User: The target is the PrpR N-terminal domain-containing protein from Clostridioides difficile: MKEILVIAPTKGTYEKSIHIVKKNKYTNIDVVFGNLKEGIPLAEKSINHGTRIIISRGGTYNMLKATYNIPIVEIKVDAYDIIKSYKEVKKFQRTIWNNWI

The starting nanobody, numbered sequentially, is: QVQLQESGGGLVQAGGSLRLSCAASGNTSRIVAMGWYRQAPGKEREFVAGIISPENIKYADSVKGRFTISRDNAKNTVYLQMNSLKPEDTAVYYCAVAVTRGNTLKGFKDYWGQGTQVTVSS

The predicted pose of the binder on its target:
Amino acid sequence: MKEILVIAPTKGTYEKSIHIVKKNKYTNIDVVFGNLKEGIPLAEKSINHGTRIIISRGGTYNMLKATYNIPIVEIKVDAYDIIKSYKEVKKFQRTIWNNWI
Amino acid sequence: QVQLQESGGGLVQAGGSLRLSCAASGNTSRIVAMGWYRQAPGKEREFVAGIISPENIKYADSVKGRFTISRDNAKNTVYLQMNSLKPEDTAVYYCAVAVTRGNTLKGFKDYWGQGTQVTVSS
Repeated sequence: MKEILVIAPTKGTYEKSIHIVKKNKYTNIDVVFGNLKEGIPLAEKSINHGTRIIISRGGTYNMLKATYNIPIVEIKVDAYDIIKSYKEVKKFQRTIWNNWI
Repeated sequence: QVQLQESGGGLVQAGGSLRLSCAASGNTSRIVAMGWYRQAPGKEREFVAGIISPENIKYADSVKGRFTISRDNAKNTVYLQMNSLKPEDTAVYYCAVAVTRGNTLKGFKDYWGQGTQVTVSS
């Protein structure tokens, strides 16, 4: 079970997201393919199994943000924003450690 | 609001083991880190162990190799397995959680438990 879930709403975004995650060796990200209606059951399953952050785009992002209280991070342009979103997550986690240690 | 319930403290002989638990309740969906601090009499509260994810765990140098932190997300519970306990481990152990402000990554707030006493006799 991975800490971070990417819900990709199209096959093109899904394939690009898989490529980016593998190329950058992000070991704590799962990528799933799901449109708007599929996004809720995918998110629910993943949250119940340990996911704590969701990265999503467009209508799926808006629906998830309205439905769940866990952090939802938006891909605004394309799948390459996964890199930016991941850096945002890691920076946030570093601020937690800097505060705690 | 998040409420924390600690358990598992007590008196143990040096070389012994204890397992601390901390169950979180309330608004737990935004908990992004869980951990443990301790405070011995006359000393400052110090970090012991923290977990963000199974791949992102940190320990104080003084407990590395002896203490293990783990987390059960389904139960919103963090554990601290304390082995090879020494008298200098005697302290009140506090559970801590970091909770995001809203469903974004733009800040967090810490919540603290009431503490559980761990006493290690020589």

Expert: All structures and outcomes here come from a prediction model and may differ from real binding.

User: Is predicted binding better after S29T/R30A/N56R?

Expert: Not better; about unchanged. In CDR1, T29 gains contact with target I47, while A30 largely lets go of target N69. In CDR2, R56 loses the hydrogen bond to target W97 and brings positive charge near target K90. Gains and losses may cancel.

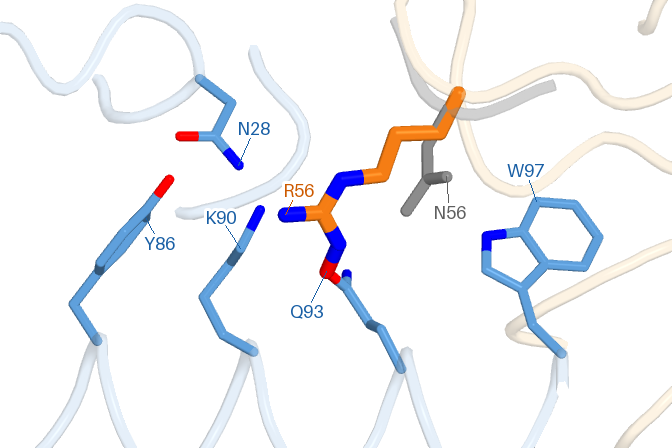
N56R near target K90, Q93 and W97, with the old side chain gray, the new one orange and target residues blue. The close-ups each come from a single predicted structure, whose polar contacts are dashed; the discussion ignores those that don't recur across predictions.

User: Classify I31F/N56S/F108Y as predicted to enhance affinity, reduce it or be neutral.

Expert: Neutral. Position 31 only grazes the target either way. S56 keeps the hydrogen bond to target W97 but loses the one to Q93. In CDR3, Y108 still lies against target F92 and I96, trading packing on T95 and N99 for a hydrogen bond to N99.

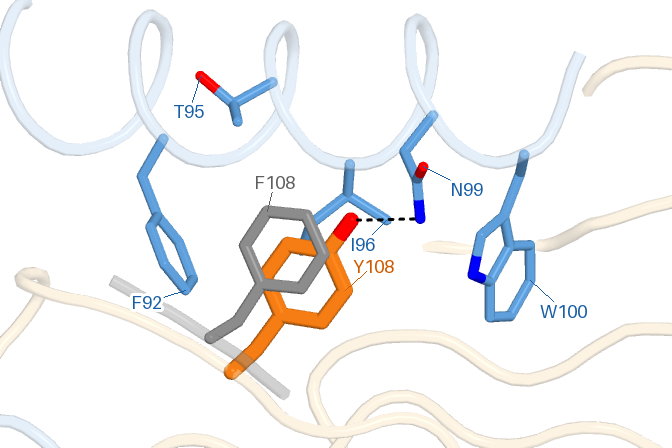
F108Y beside target F92, T95, I96 and N99.

User: Would swapping the working design for N103P/L105Y improve predicted binding?

Expert: No, a setback. CDR3's N103 hydrogen-bonds to target K65, Y68 and I72, and proline keeps only the backbone bond to I72. Y105 retains leucine's hydrophobic partners, target P71, V73, V89 and F92, but may suit them less well.

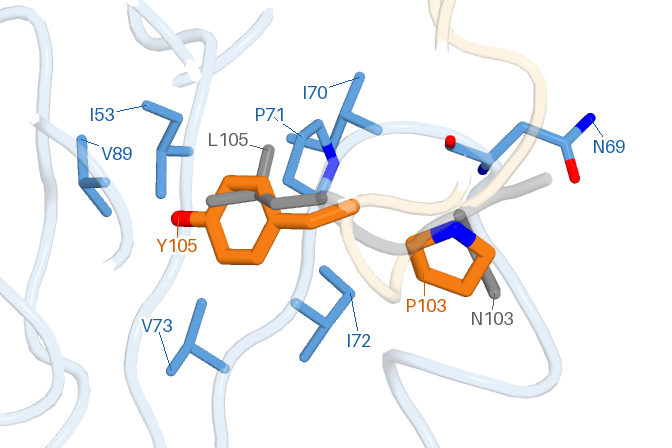
N103P/L105Y near target N69, P71, I72, V73 and V89.

User: Where does N103G/F108Y land relative to the working design in the predictions?

Expert: On par. G103 keeps just a backbone hydrogen bond to target K65, and Y108 again bonds to target N99. The asparagine's network appears dispensable here, unless tyrosine compensates.

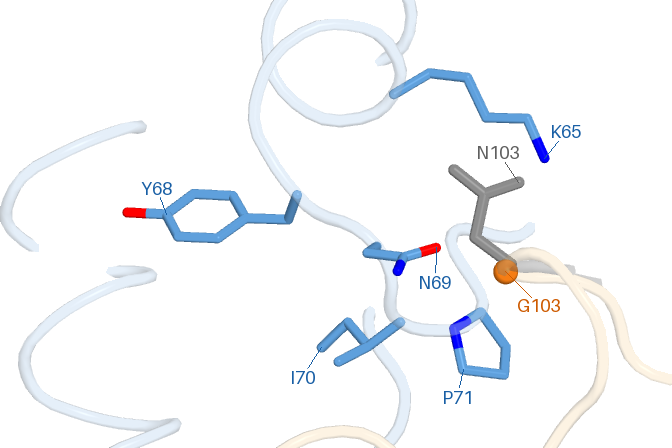
N103G near target K65, Y68 and N69.

User: Is binding expected to be better after S29L/A98F?

Expert: No, it's worse. L29 gains packing against target I47 and I70. F98 in CDR3 touches target I96 and W100, as alanine does, but binder D110 loses its hydrogen bonds to target N99 and W100. The ring may crowd that corner.

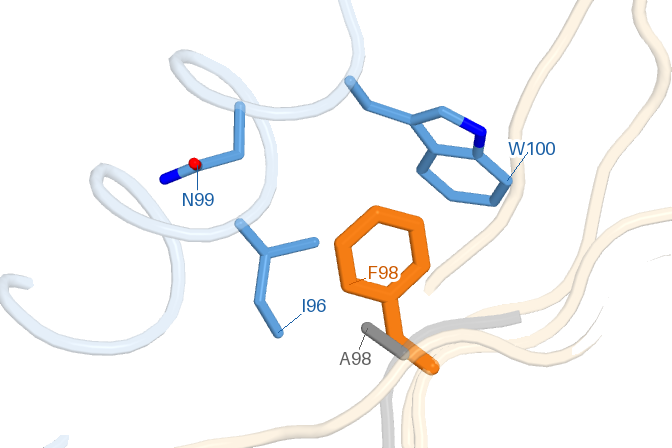
A98F beside target I96, N99 and W100.

User: How would you classify the predicted affinity effect of G50L/I52H/A98M?

Expert: Strongly affinity-reducing. The model cannot place this variant reliably, so its contacts are unknown. The original residues all lie by target W97 or W100. Enlarging two small residues and making a hydrophobic one polar could spoil that fit.

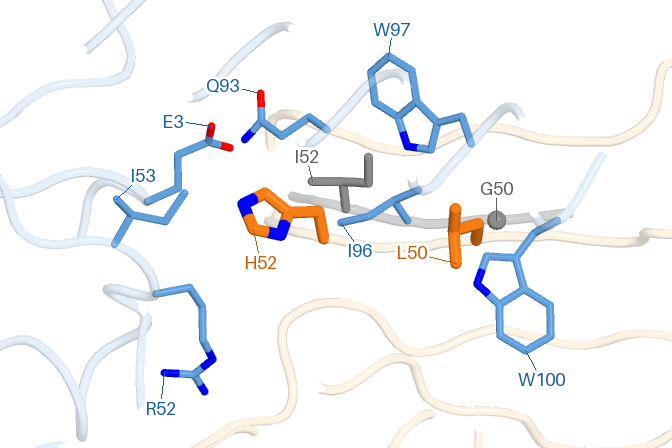
G50L/I52H near target Q93, I96, W97 and W100.

User: Would switching to M34Y/N103S improve predicted binding?

Expert: No, it's a lateral change. Position 34 in CDR1 only brushes target W100 before and after. S103 keeps the backbone bond to target I72 and gives up the rest, again suggesting that asparagine's side chain is replaceable.

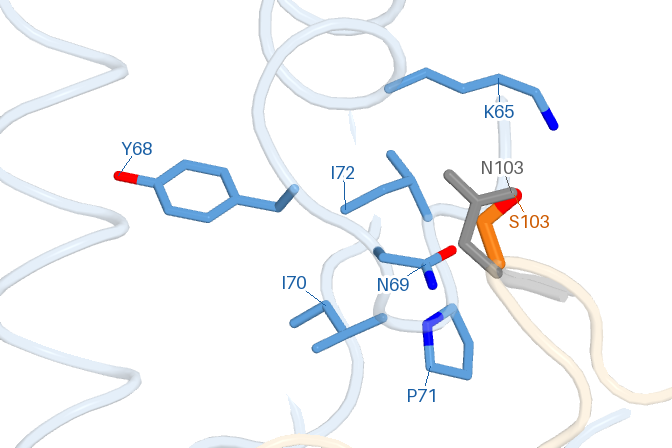
N103S near target K65, N69 and I72.

User: Where is V32L/N103K predicted to land?

Expert: Level with the working design. In CDR1, L32 reaches beyond target F92 to R52, I53 and I96, but binder A33 loses contact with target I96. K103 retains bonds to the backbone of target K65 and I72. The starting sequence remains the working design.

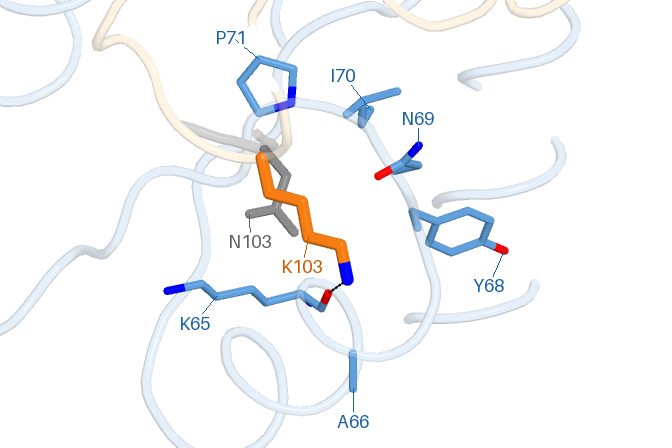
N103K beside target K65, Y68 and N69.

User: Is predicted binding better after R30S/N56E?

Expert: Better, yes, and this becomes the working design. S30 replaces packing on target N69 with a hydrogen bond to its backbone. E56 loses the bond to target Q93, keeps the one to W97 and forms a salt bridge with K90. An acid plausibly suits that lysine better than the earlier arginine, though either edit could supply the gain.

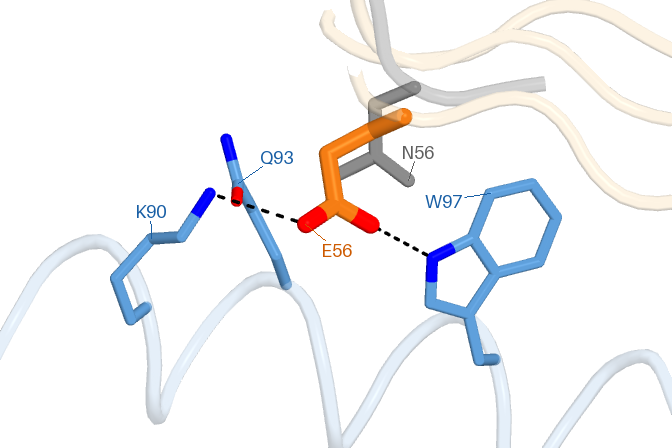
N56E near target K90, Q93 and W97.

User: Is V97I/T100I expected to enhance affinity, reduce it or be neutral?

Expert: Reduce it sharply. Within CDR3, position 97 still hardly meets the target, and I100 keeps threonine's contacts with target P71 and F92. Binder S30 loses its bond to target N69, but the contacts don't explain so large a drop.

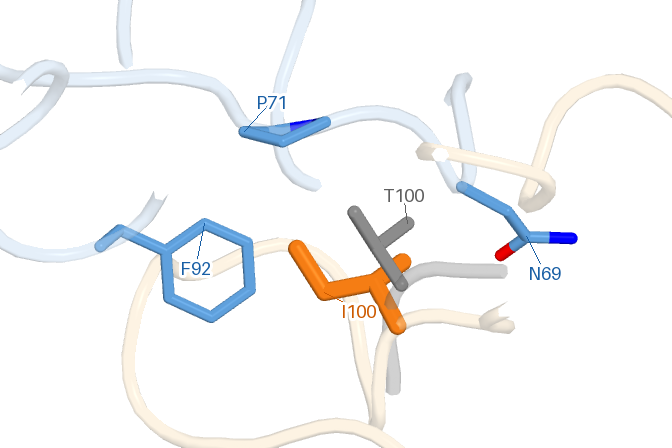
T100I beside target N69, P71 and F92.

User: Would adopting K106D/F108Y improve predicted binding?

Expert: Yes, an improvement, and both edits carry forward. K106 has no stable contact, and D106 only skims target F92. Y108 bonds to target N99, while CDR2 gains backbone bonds to target Q93. Earlier variants containing F108Y were neutral, so the charge reversal or the combination may matter.

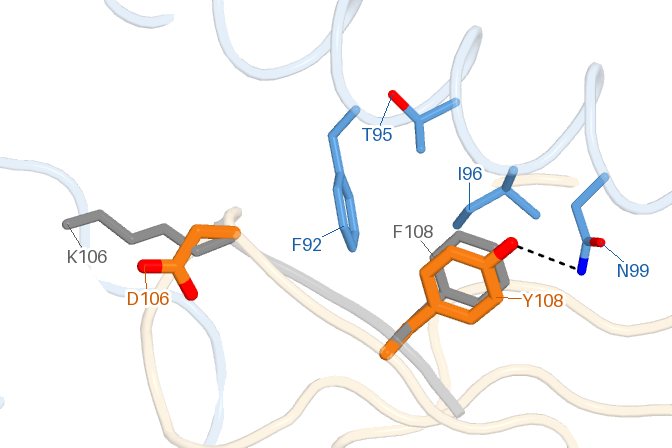
K106D/F108Y near target F92, I96 and N99.

User: Where do the predictions put I52Q/N103W?

Expert: Far below the working design, with no dependable binding arrangement to inspect. Binder I52 lies against target Q93, I96 and W97, a largely hydrophobic contact that glutamine may serve poorly. Tryptophan could also be too bulky at 103.

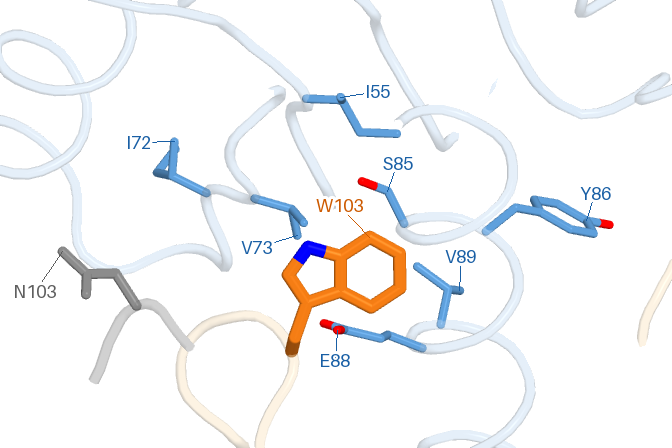
N103W overlaid on the earlier design's pose, near target I72, V73, E88 and V89.

User: Is modelled binding better after N103Y/L105Y?

Expert: No, it's much worse. Y103 loses all of asparagine's hydrogen bonds and merely rests against target K65. Y105 loses leucine's contacts with target V73 and E88. Two large rings may keep CDR3 from settling.

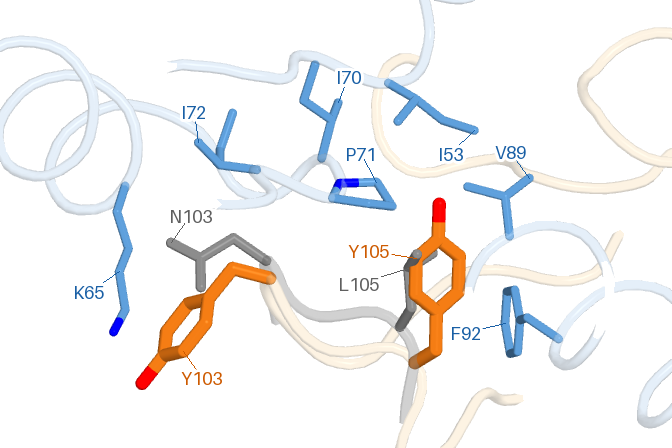
N103Y/L105Y near target K65, P71, I72, V89 and F92.

User: Classify A98S/D110E by its predicted effect on affinity.

Expert: Affinity-reducing. S98 replaces nonpolar packing on target W100 with a hydrogen bond, and binder A96 also loses contact with that tryptophan. E110 preserves the bonds to target N99 and W100. The ring may prefer nonpolar neighbors, or the longer acid may fit awkwardly.

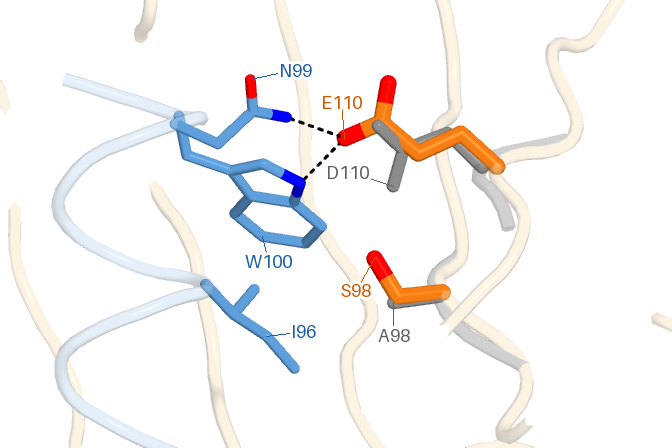
A98S/D110E beside target I96, N99 and W100.

User: Would moving to S29R/I52V/E55N improve predicted binding?

Expert: Yes, a large improvement, making this the working design. Where serine only grazes the target, R29 forms a salt bridge with target E44, packs along I47 and hydrogen-bonds to N48. V52 keeps isoleucine's contacts. N55 retains the backbone bond to target E3 while removing a nearby negative charge. Arginine makes the most visible difference, but its share isn't isolated.

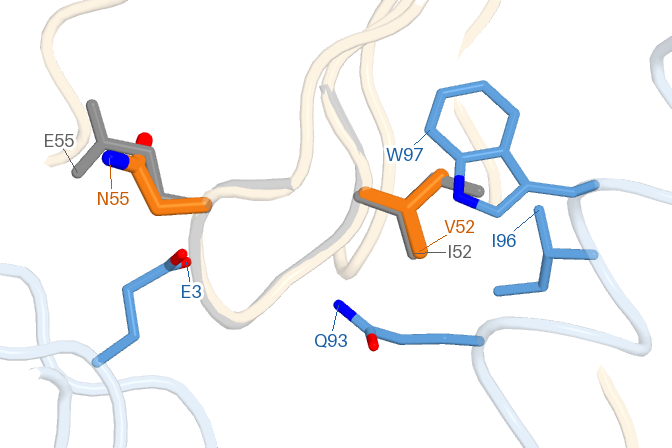
I52V/E55N near target E3, Q93, I96 and W97.

User: Where is G50N/L105F expected to land?

Expert: Well below the working design. F105 keeps leucine's partners. N50 presses on target W100, which glycine hardly touches, and framework F47 loses its packing on target W97 and W100. A side chain at 50 may wedge the surfaces apart, despite binder E56 gaining salt bridges to target K90 and R94.

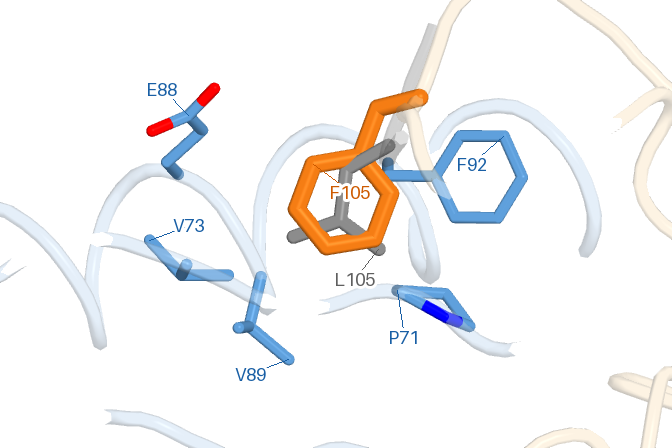
L105F among target P71, V73, E88, V89 and F92.

User: Is predicted binding better after T28W/V97F/N103E?

Expert: No, it's far worse. Positions 28 and 97 remain marginal contacts. E103 touches target K65 but forms no salt bridge and loses asparagine's hydrogen bonds. Since glycine lost most of those harmlessly, the added charge or bulk, perhaps at 97, may be responsible.

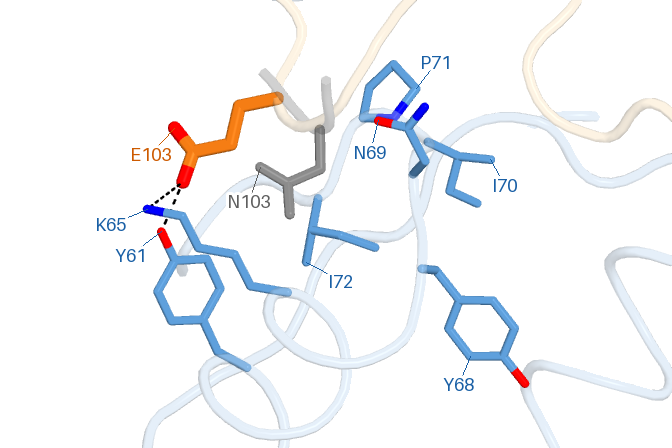
N103E near target K65, Y68, N69 and I72.

User: Is N103G/Y108R predicted to be affinity-enhancing, affinity-reducing or neutral?

Expert: Affinity-reducing. G103 makes backbone bonds to target K65, N69 and I72. R108 gives up tyrosine's packing on target F92 and I96 and its hydrogen bond to N99. Glycine was tolerated earlier, so the missing ring is the likelier cause.

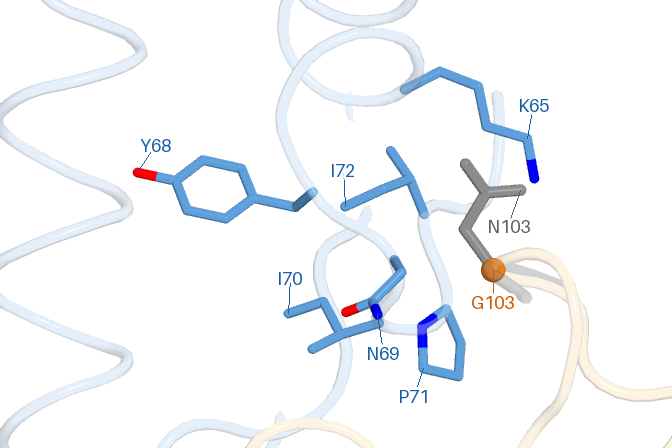
N103G beside target K65, N69 and I72.

User: Would swapping in G35I/G107D/Y108F improve predicted binding?

Expert: No, a major setback. I35 now contacts target W100, while binder F47 loses that contact. D107 loses glycine's light touch on target F92, and F108 cannot hydrogen-bond to target N99. Phenylalanine served in earlier designs, so replacing the glycines may cost more, through crowding or lost flexibility.

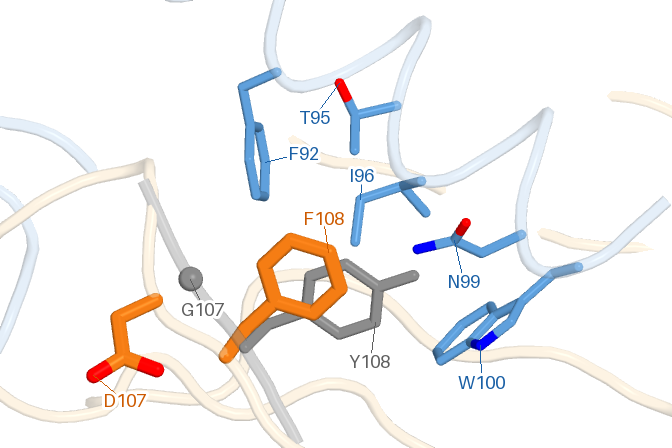
G107D/Y108F near target F92, I96, N99 and W100.

User: Which design comes out best, and what does this target want?

Expert: The best carries S29R/R30S/I52V/E55N/N56E/K106D/F108Y and is predicted to bind far better than the start: QVQLQESGGGLVQAGGSLRLSCAASGNTRSIVAMGWYRQAPGKEREFVAGIVSPNEIKYADSVKGRFTISRDNAKNTVYLQMNSLKPEDTAVYYCAVAVTRGNTLDGYKDYWGQGTQVTVSS

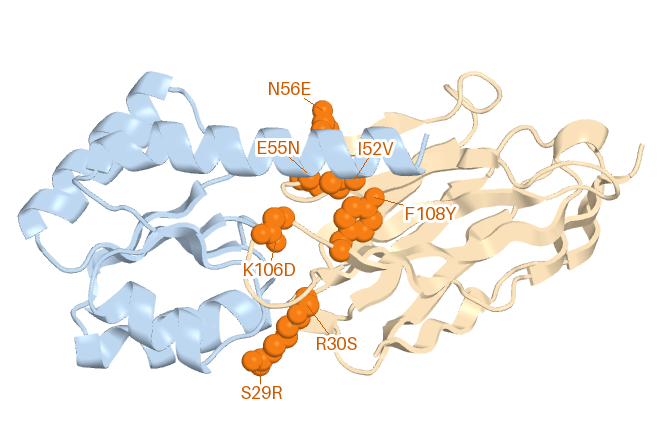
The final complex, with the target pale blue, the binder pale orange and side chains that differ from the start as orange spheres.

The predictions favor close, largely hydrophobic packing around target F92, I96, W97 and W100. The binder supplies aromatics at 37, 47 and 108, a branched aliphatic residue at 52, and alanines at 33, 96 and 98. Binder L105 covers target P71, V73 and V89, with T100 alongside.

Around that core, they favor matched polar partners: binder R29 for target E44 and N48, S30 for the backbone of target N69, neutral N55 near target E3, and Y108 and D110 for target N99 and W100. Binder E56 bonds to target W97, though its K90 salt bridge is absent from the final model. Binder D106 accompanies a gain without a clear contact. At 103, asparagine bonds extensively, but glycine, serine and lysine appear tolerated.

The predictions argue against replacing binder G35, G50, A98 or G107, enlarging V97, putting polar residues at 52, removing the ring at 108, or placing aromatics at 103 or 105. Every variant combines edits, so these preferences for single positions remain inferences.